# Pairing with an exposed strand on 4-hydroxybenzoyl-CoA thioesterase

An exposed β-strand poses a problem of both geometry and chemistry. Its backbone offers hydrogen bonds, but water already satisfies them, so a partner has to line up precisely while also fitting the side chains nearby. On 4-hydroxybenzoyl-CoA thioesterase, the target here, such a strand lay among aromatic rings, small polar groups and charges, and a 64-residue minibinder had to accommodate the whole mixture.

Nothing was measured in the lab: the structures and all changes in binding were computed predictions.

The target sequence: MSKTVVYEVQVMFGDCDPAGIVFFPNFSKWMDASSLNFFVKCGVQPWRELVKTTGIIGTPLLEINTKFGRPATYGETLQIHTSVQDWRDKTFVHKHVVMRGDTVLCEGTEVRAFCIKHPEDPDRIKAIPVPADIKALCS

The starting binder: RKVRYYASFGGQLPGEFEVTLYIDADGKIVGVEMESDDEELAERLKREFEEYLQKFLKERFKRF

In silico complex, binder last:
Amino acid sequence: MSKTVVYEVQVMFGDCDPAGIVFFPNFSKWMDASSLNFFVKCGVQPWRELVKTTGIIGTPLLEINTKFGRPATYGETLQIHTSVQDWRDKTFVHKHVVMRGDTVLCEGTEVRAFCIKHPEDPDRIKAIPVPADIKALCS
Amino acid sequence: RKVRYYASFGGQLPGEFEVTLYIDADGKIVGVEMESDDEELAERLKREFEEYLQKFLKERFKRF
């Protein structure tokens, strides 16, 4: 059973172009923020704390897919519904649905992995198997 | 299905579009796919999306 967490965004004037609608890559930035919020709301510690006990530095993106359907404008409040669509061995898929009330504006998926610093090269990162305890908290 | 929509890019209304980014372990975008009814606009959106998101990804995910 997958949890869904709602992340609320108030669209600010600075998120919009001169025509008054959201500059479309900002939806992807909000989905990324919603991914972090999802884990926190499930009871996972923020990455800056989790790294101290587990070595996990975060969940870097491997793939982003976004389907843009309808615009948003400043002053609107949006709800991003985030859930895990698929858990794999070393990756998972976050699903995001951006809504204004009952209207879907934008849909996206992200392929991500839990990563640590590479044990042999501090300038690199290494994906690990999805931690079972985190999966349990978020399911 | 056809949906009227707005995405700001140089004042143009690009219609419905879908983008996929492939990202490596360093946070670098290594592939971009774009689907749209307007192929010429799709190439502009692809380039702009990649440039904008690449900065965001590098700042958000590389500094540990």
């Amino acid at each position: 059973m997958s949890k869904t967490v709602v992340y609320e965004v108030q669209v600010m004037f600075g998120d919009c172009d001169p025509a008054g609608i959201v500059f479309f890559p900002n939806f992807s930035k909000w989905m990324d923020a919603s991914s972090l919020n999802f884990f926190v709301k499930c009871g996972v510690q923020p990455w800056r704390e989790l790294v101290k006990t587990t070595g996990i530095i975060g969940t870097p993106l491997l793939e982003i897919n976004t389907k843009f359907g309808r615009p948003a404008t400043y002053g609107e409040t949006l709800q991003i519904h985030t859930s895990v669509q698929d858990w794999r061995d070393k990756t998972f898929v976050h699903k995001h649905v951006v809504m204004r009330g009952d209207t879907v504006l934008c849909e996206g998926t992200e392929v991500r992995a839990f990563c640590i610093k590479h044990p042999e090269d501090p300038d690199r990162i290494k994906a690990i198997p999805v931690p079972a305890d985190i999966k349990a908290l978020c399911s | 299905r056809k949906v009227r929509y707005y995405a700001s890019f140089g004042g143009q209304l690009p219609g419905e579009f879908e983008v996929t980014l492939y990202i490596d372990a360093d946070g670098k975008i290594v592939g971009v796919e774009m689907e749209s009814d307007d192929e010429e606009l799709a190439e502009r959106l692809k380039r702009e999306f990649e440039e904008y998101l690449q900065k965001f990804l590098k700042e958000r995910f590389k500094r540990f």

In the starting model, binder residues 17 to 23 formed a strand that paired with the target from Phe68 back to Leu62. A binder helix lay across the target's Phe24, Pro25 and Lys29, and the binder's tail reached target Ile57. Each variant was made from the running best and compared with it.

## The tail, the central strand and the N-terminal loop

The first mutation was Phe64 to Tyr, at the binder's C-terminus, where the phenyl ring rested against target Ile57. Built from the starting design, this variant was predicted to be the stronger binder, and it became the running best. Tyr64 kept the Ile57 contact, added packing against target Pro60 and made a hydrogen bond, involving backbone, with target Lys117. Tyrosine probably suited the spot because it preserved the ring while offering a polar tip.

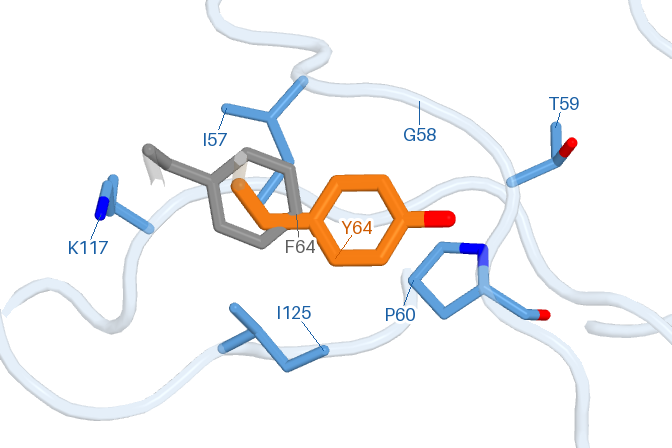
Binder Phe64 to Tyr, with the old side chain in gray, the new one in orange and target residues, including Ile57, Pro60 and Lys117, in blue. In every panel, a dashed line is a polar contact in that particular model; the discussion ignores those that don't recur across predictions.

In the binder's strand, Val19 shared a backbone hydrogen bond with target Thr66 and leaned on target Phe68. It was changed to Trp. All told, the variant was predicted to bind more weakly, and Val stayed. The complex could not be modelled with confidence, so the new contacts were unknown. One possibility is that the indole was too bulky to fit beside the paired strands.

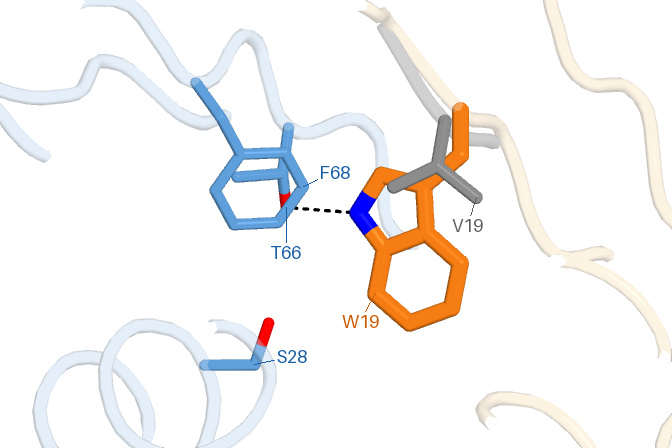
Binder Val19 to Trp, with target Ser28, Thr66 and Phe68.

Leu13 to Lys altered a binder loop residue that had no lasting contact with the target. Carrying it, the binder formed an interaction whose computed strength roughly matched that of the running best, and the mutation was not kept. Lys13 found no steady partner either, which may explain the indifference. Elsewhere, binder Glu16 settled against target Gly69.

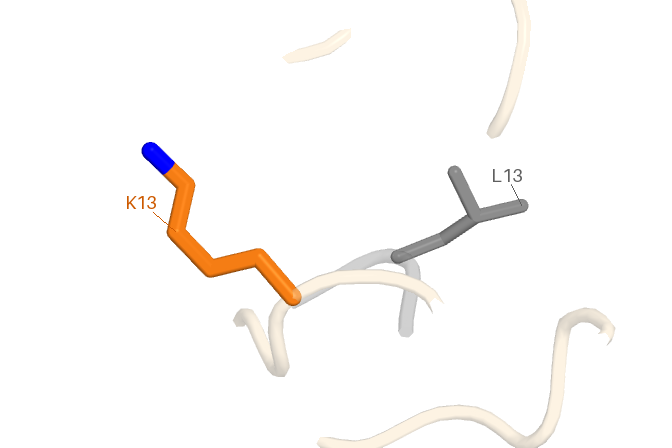
Binder Leu13 to Lys, with the old binder laid onto the new pose and no target residue near enough to draw.

Binder Val3, another loop residue without a regular target partner, was changed to Leu. Afterward, the binder was expected to bind much as before, so Val3 remained. Leucine also stayed clear of the target, and its extra carbon apparently had nothing there to cover.

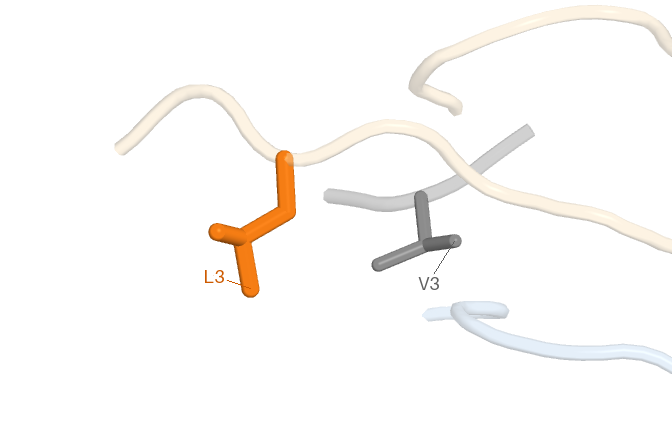
Binder Val3 to Leu, with the old binder overlaid on the new pose and no target residue within drawing range.

## Where the strand and helix meet the aromatic patch

Phe49 to Ser changed a binder helix residue whose ring nestled among target Phe24, Pro25 and Phe68. The computed verdict was reduced binding, and the variant was dropped. Ser49 still touched Phe24 but no longer reached Pro25 or Phe68. So short a side chain probably left much of this nonpolar patch unfilled.

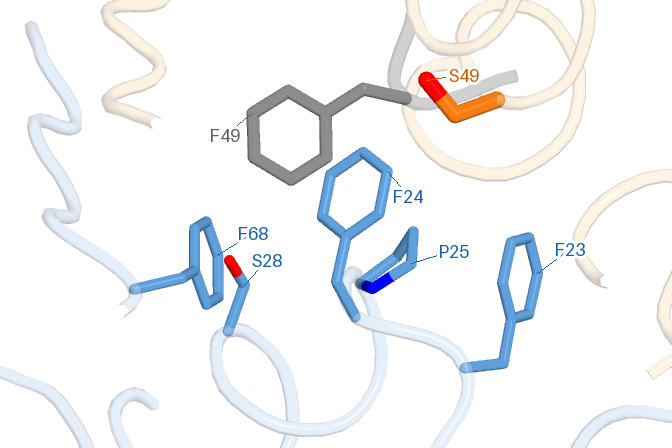
Binder Phe49 to Ser, with target residues including Phe24, Pro25 and Phe68.

At one end of the paired strand, binder Ile23 sat against target Leu61, Leu62 and Ile64 and made a backbone hydrogen bond with Leu62. The Ile23 to Leu variant was built from the running best. It was by far the weaker binder in the prediction and was set aside. No reliable pose emerged to show why. The two residues are isomers, but isoleucine branches next to the backbone and favors strands, so both shape and backbone preference may have mattered.

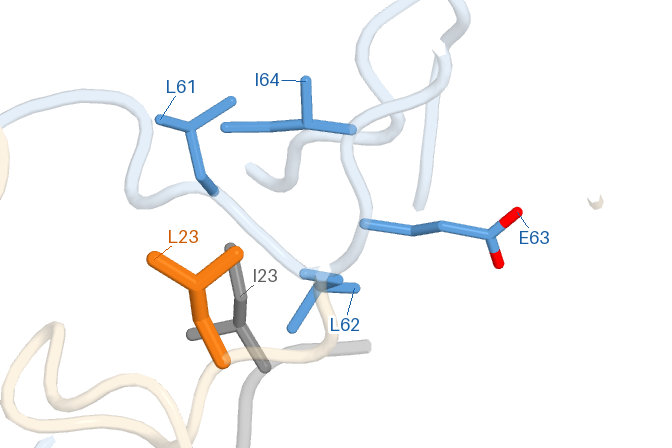
Binder Ile23 to Leu, with target Leu61, Leu62, Glu63 and Ile64.

Phe17 to Trp and Glu18 to Tyr came together at the strand's other end. Binder Phe17 had touched target Phe24 and Phe68 and paired with the Phe68 backbone, while binder Glu18 had hydrogen-bonded to target Asn65 and lain against it and Lys67. All told, the variant was predicted to bind far more weakly, and neither mutation was kept. Its placement on the target was uncertain. Crowding by the larger rings and loss of the Asn65 bond were both plausible, but this pair could not separate them.

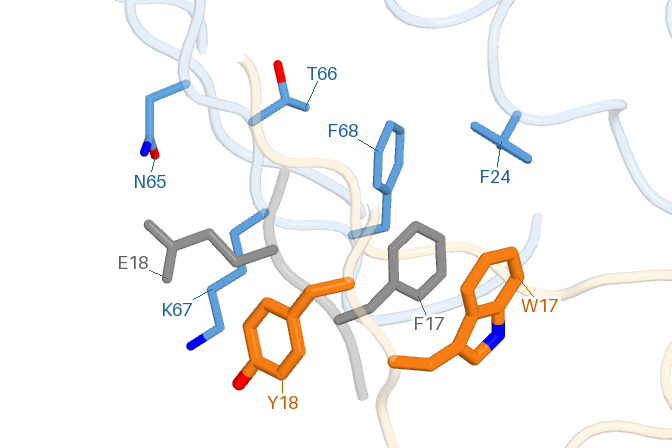
Binder Phe17 to Trp and Glu18 to Tyr, with target residues including Phe24, Asn65, Lys67 and Phe68.

Phe17 to Leu then changed only the binder ring that lay against target Phe24 and Phe68. With this mutation, the modelled interaction was much weaker than that of the running best, and Phe17 stayed. There was no trustworthy pose to inspect. Since leucine is also hydrophobic, the result suggested that this position depended on the reach or flat face of the phenyl ring.

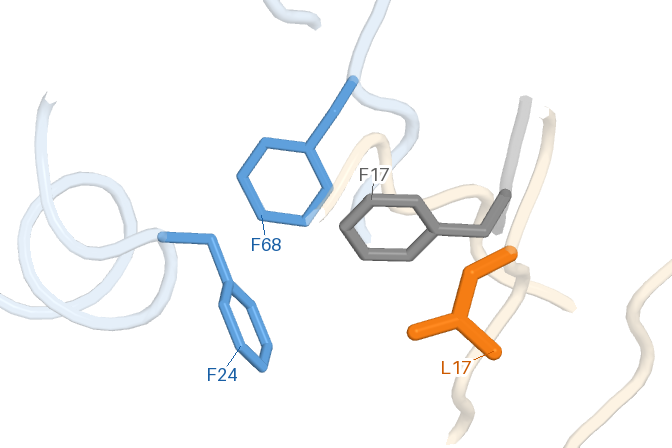
Binder Phe17 to Leu, with target Phe24 and Phe68.

Val19 to His returned to the binder residue that paired with target Thr66 and touched Phe68. After this change, the binder was expected to bind more loosely, and the running best stood. His19 retained the backbone bond and the Phe68 contact, and even added packing and a hydrogen bond with Thr66, so the contacts did not explain the loss. Perhaps shielding a polar imidazole from water cost more than it returned, or rings fitted poorly here, as the Trp variant had hinted.

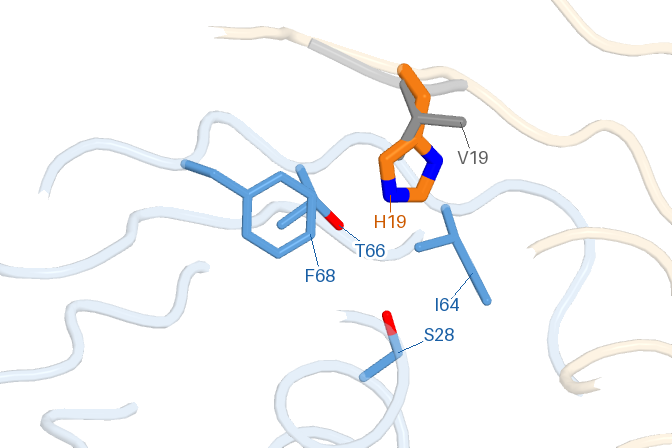
Binder Val19 to His, with target Ser28, Ile64, Thr66 and Phe68.

Phe49 to Tyr added a hydroxyl to the binder ring seated among target Phe24, Pro25 and Phe68. The predicted verdict was greatly improved binding, and this variant became the running best. Tyr49 preserved that packing, touched target Ser28, and hydrogen-bonded to both Ser28 and Thr66. Binder Leu57 also came against target Leu61.

The likely lesson was that the nonpolar patch had polar partners at its edge. Serine had offered a hydroxyl too, but tyrosine could fill the patch and also deliver its hydroxyl far enough to link the target's helix and strand.

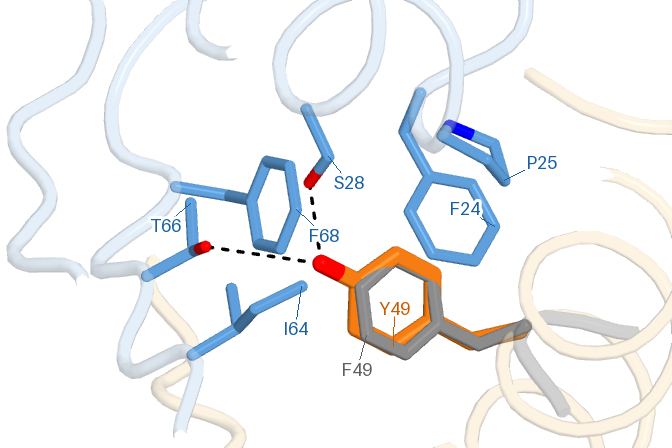
Binder Phe49 to Tyr, with target residues including Phe24, Pro25, Ser28, Thr66 and Phe68.

## The loop and the flanks of the helix

In the running best, binder loop residue Phe9 only grazed target Asp17. The Phe9 to Leu variant was predicted to be neither stronger nor weaker, and it was not adopted. Leu9 made no persistent target contact, and the contact between binder Leu57 and target Leu61 lapsed. Although Phe9 had touched target Phe24 in the starting model, its ring seemed to contribute little by this stage.

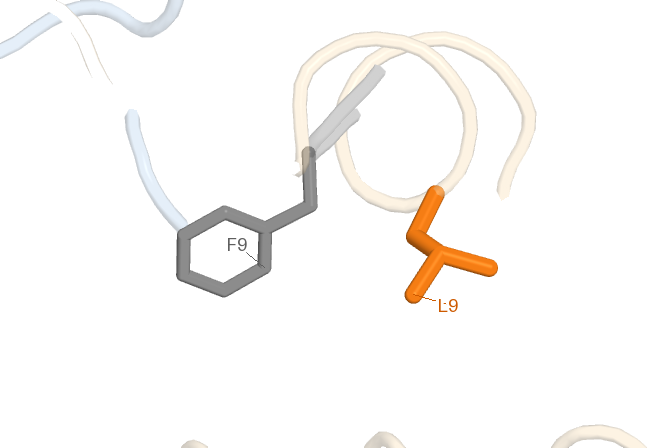
Binder Phe9 to Leu, with the old binder superposed on the new pose and no target residue close enough to show.

Tyr52 to Phe removed the hydroxyl from a binder helix residue that lay on target Phe23 and Pro25 and hydrogen-bonded to Asn26. Overall, the variant bound about the same in the model, and Tyr52 was retained. Phe52 lost the hydrogen bond but rested against Phe23, Pro25 and Asn26, while binder Leu57 again left target Leu61. Unlike the hydroxyl at position 49, this one appeared dispensable, perhaps because water could serve Asn26 equally well.

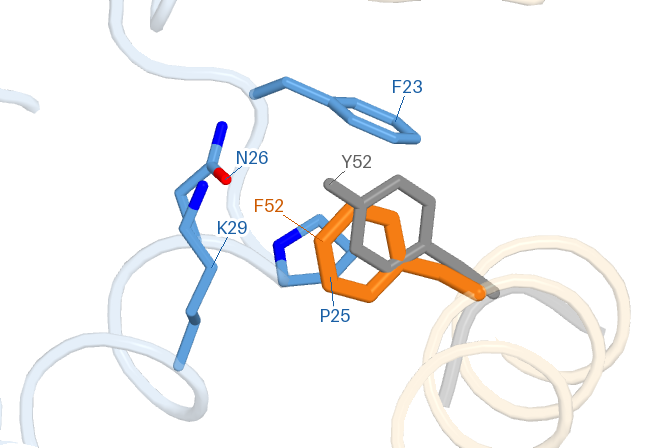
Binder Tyr52 to Phe, with target Phe23, Pro25, Asn26 and Lys29.

The next variant combined Leu13 to Lys with Leu45 to Val. Binder Leu13 had only brushed target Pro71, while Leu45, in the binder's helix, had pressed on target Phe24. Carrying both, the binder formed a predicted interaction far weaker than that of the running best, and the pair was discarded.

Lys13 had no stable target contact, and Val45 still touched Phe24. Binder Arg60 gained a contact with target Asp32, and binder Leu57 lost its contact with target Leu61. These shifts hardly explained so large a drop. Because Lys13 alone had been neutral in an earlier design, suspicion fell on valine, which is shorter than leucine and less comfortable in a helix, though it was never tested alone.

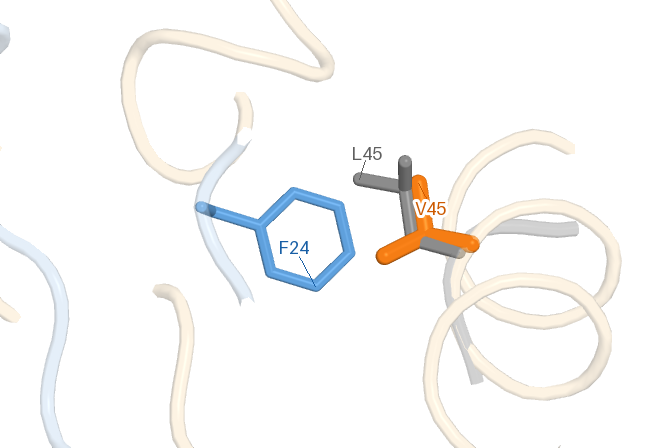
Binder Leu45 to Val, with target Phe24.

## Along the paired strand and its neighboring loop

Val19 to Ile and Tyr22 to Lys were made together in the binder's strand. Val19 at this point held its backbone bond to target Thr66, and Tyr22 lay against target Glu63. After these mutations, the binder was expected to bind more tightly, and both passed into the new running best.

Ile19 kept the backbone bond. Lys22 still lay along Glu63 and now formed a salt bridge with it, while the contact of binder Leu57 with target Leu61 disappeared. Charge pairing was an attractive explanation, but isoleucine also added a little nonpolar bulk while preserving valine's strand-friendly branching. Neither mutation could be given the credit alone.

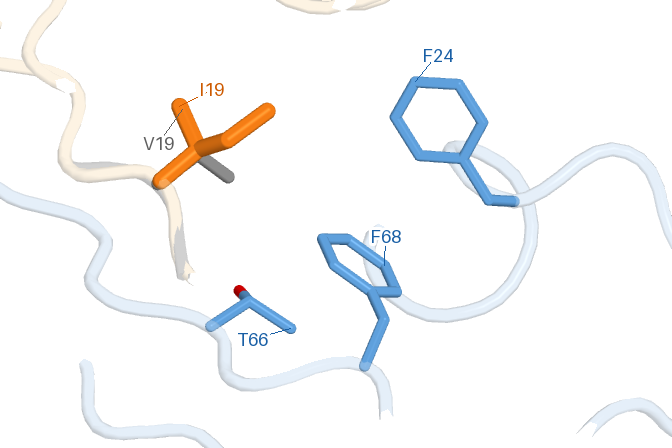
Binder Val19 to Ile, with target Phe24, Thr66 and Phe68.

Phe9 to Leu and Leu13 to Lys were then combined, at binder loop positions that had no steady hold on the target. The modelled verdict was reduced binding, so the loop stayed as it was. Leu9 now touched target Phe23, Lys13 remained unengaged, and binder Tyr49 lost its hydrogen bond to target Thr66. That loss may have contributed. Each mutation had been neutral alone in an earlier design, which evidently did not guarantee a neutral pair in this one.

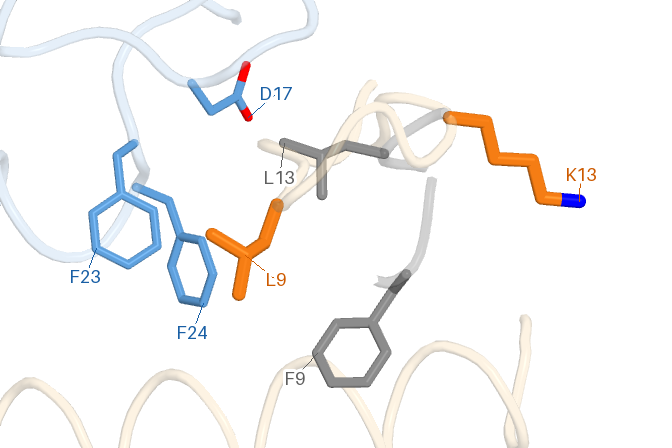
Binder Phe9 to Leu and Leu13 to Lys, with the old binder laid onto the new pose beside target Asp17, Phe23 and Phe24.

Binder Leu21 met target Ile64 through both a backbone hydrogen bond and side-chain packing. The Leu21 to Met variant, built from the running best, was predicted to be much the weaker binder and was not carried forward. Met21 held the backbone bond but lost the packing. Binder Leu53 shifted from target Pro25 and Ser28 to Ile64, binder Leu57 touched target Leu61, and the salt bridge from binder Lys22 to target Glu63 broke. Replacing a branched side chain with a flexible, linear one seemed to have disturbed how strand and helix sat together on the target.

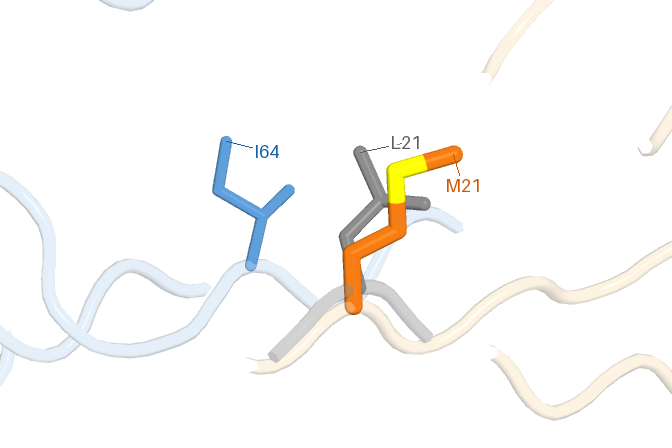
Binder Leu21 to Met, with target Ile64.

## The rings around the target's helix

Leu13 to Lys was next paired with Tyr52 to Phe. Binder Leu13 had no consistent partner, while Tyr52 touched target Phe23, Pro25 and Asn26 and hydrogen-bonded to Asn26. All told, predicted binding was about the same, and the running best was unchanged. Lys13 stayed free of the target, Phe52 kept the packing without the hydrogen bond, and binder Glu48 came against target Phe23. Once more, the ring appeared to matter more than the hydroxyl at position 52.

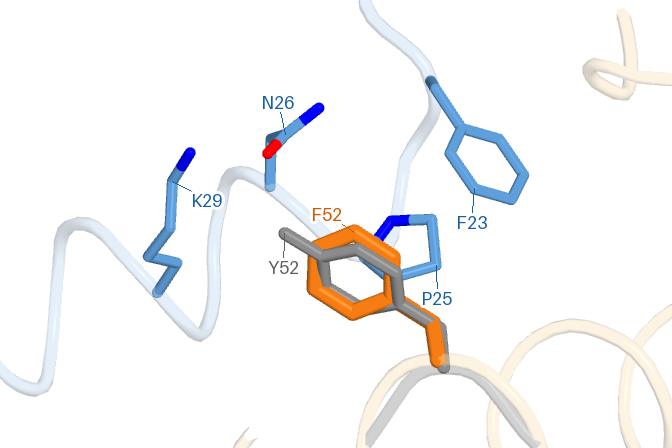
Binder Tyr52 to Phe, shown among target Phe23, Pro25, Asn26 and Lys29.

Phe17 to Trp was also combined with Tyr52 to Phe. Binder Phe17 had rested on target Phe24 and Phe68 and paired with the Phe68 backbone, and Tyr52 had the contacts just described. Carrying both mutations, the binder formed a computed interaction weaker than that of the running best, and neither was kept.

Trp17 preserved the old contacts, Phe52 touched only target Phe23 and Pro25, and binder Glu16 drew away from target Gly69. Since Phe52 had been tolerated before, tryptophan was the likelier cause, perhaps because its larger ring nudged this end of the strand.

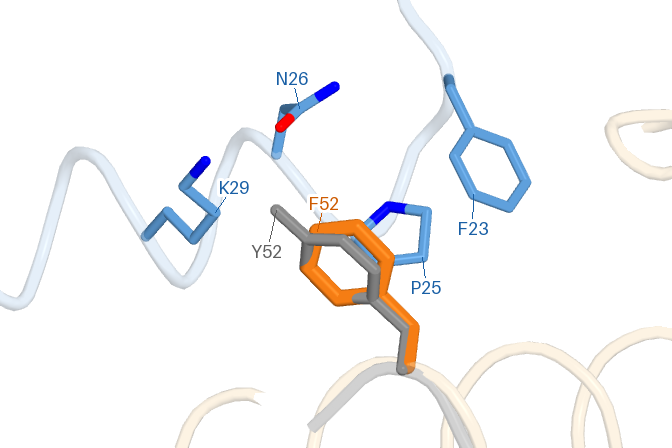
Binder Tyr52 to Phe, beside target Phe23, Pro25, Asn26 and Lys29.

## The whole interface

The best design overall carried Phe64 to Tyr, Phe49 to Tyr, Val19 to Ile and Tyr22 to Lys. It was predicted to bind far better than the starting design, and its interface was modelled with confidence.

Its sequence: RKVRYYASFGGQLPGEFEITLKIDADGKIVGVEMESDDEELAERLKREYEEYLQKFLKERFKRY

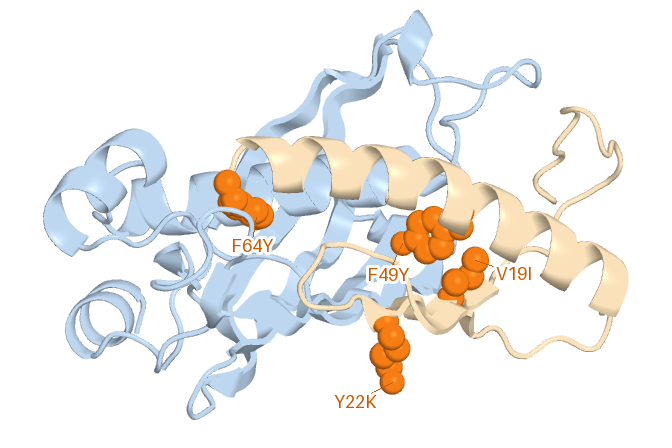
The final complex, with the target in pale blue, the binder in pale orange and the side chains that differ from the start as orange spheres.

The predictions favored a binder strand paired with the target's backbone from Leu62 to Phe68 and carrying closely fitted nonpolar side chains. Binder position 17 did best with Phe against target Phe24 and Phe68, position 21 with Leu against target Ile64, and position 23 with Ile against target Leu61, Leu62 and Ile64. Position 19 suited a β-branched Val or Ile. Lys22 complemented target Glu63, although its benefit was seen only together with Ile19.

On the binder's helix, the clearest preference was for Tyr49, whose ring covered the aromatic patch while its hydroxyl could reach target Ser28 and Thr66. Position 52 accepted either Tyr or Phe, and Leu was the safer choice at 45. In the tail, Tyr64 was favored over Phe near target Ile57, Pro60 and Lys117.

The predictions argued against Trp or His at binder position 19, Leu and probably Trp at 17, and a side chain as small as Ser at 49. Even the mild-looking swaps to Met at 21 and Leu at 23 were very costly, and the loop mutations at 3, 9 and 13 offered no gain. In these models, the target favored a binder that preserved the shape of its nonpolar contacts and added polar groups where they could reach a partner without disturbing that fit.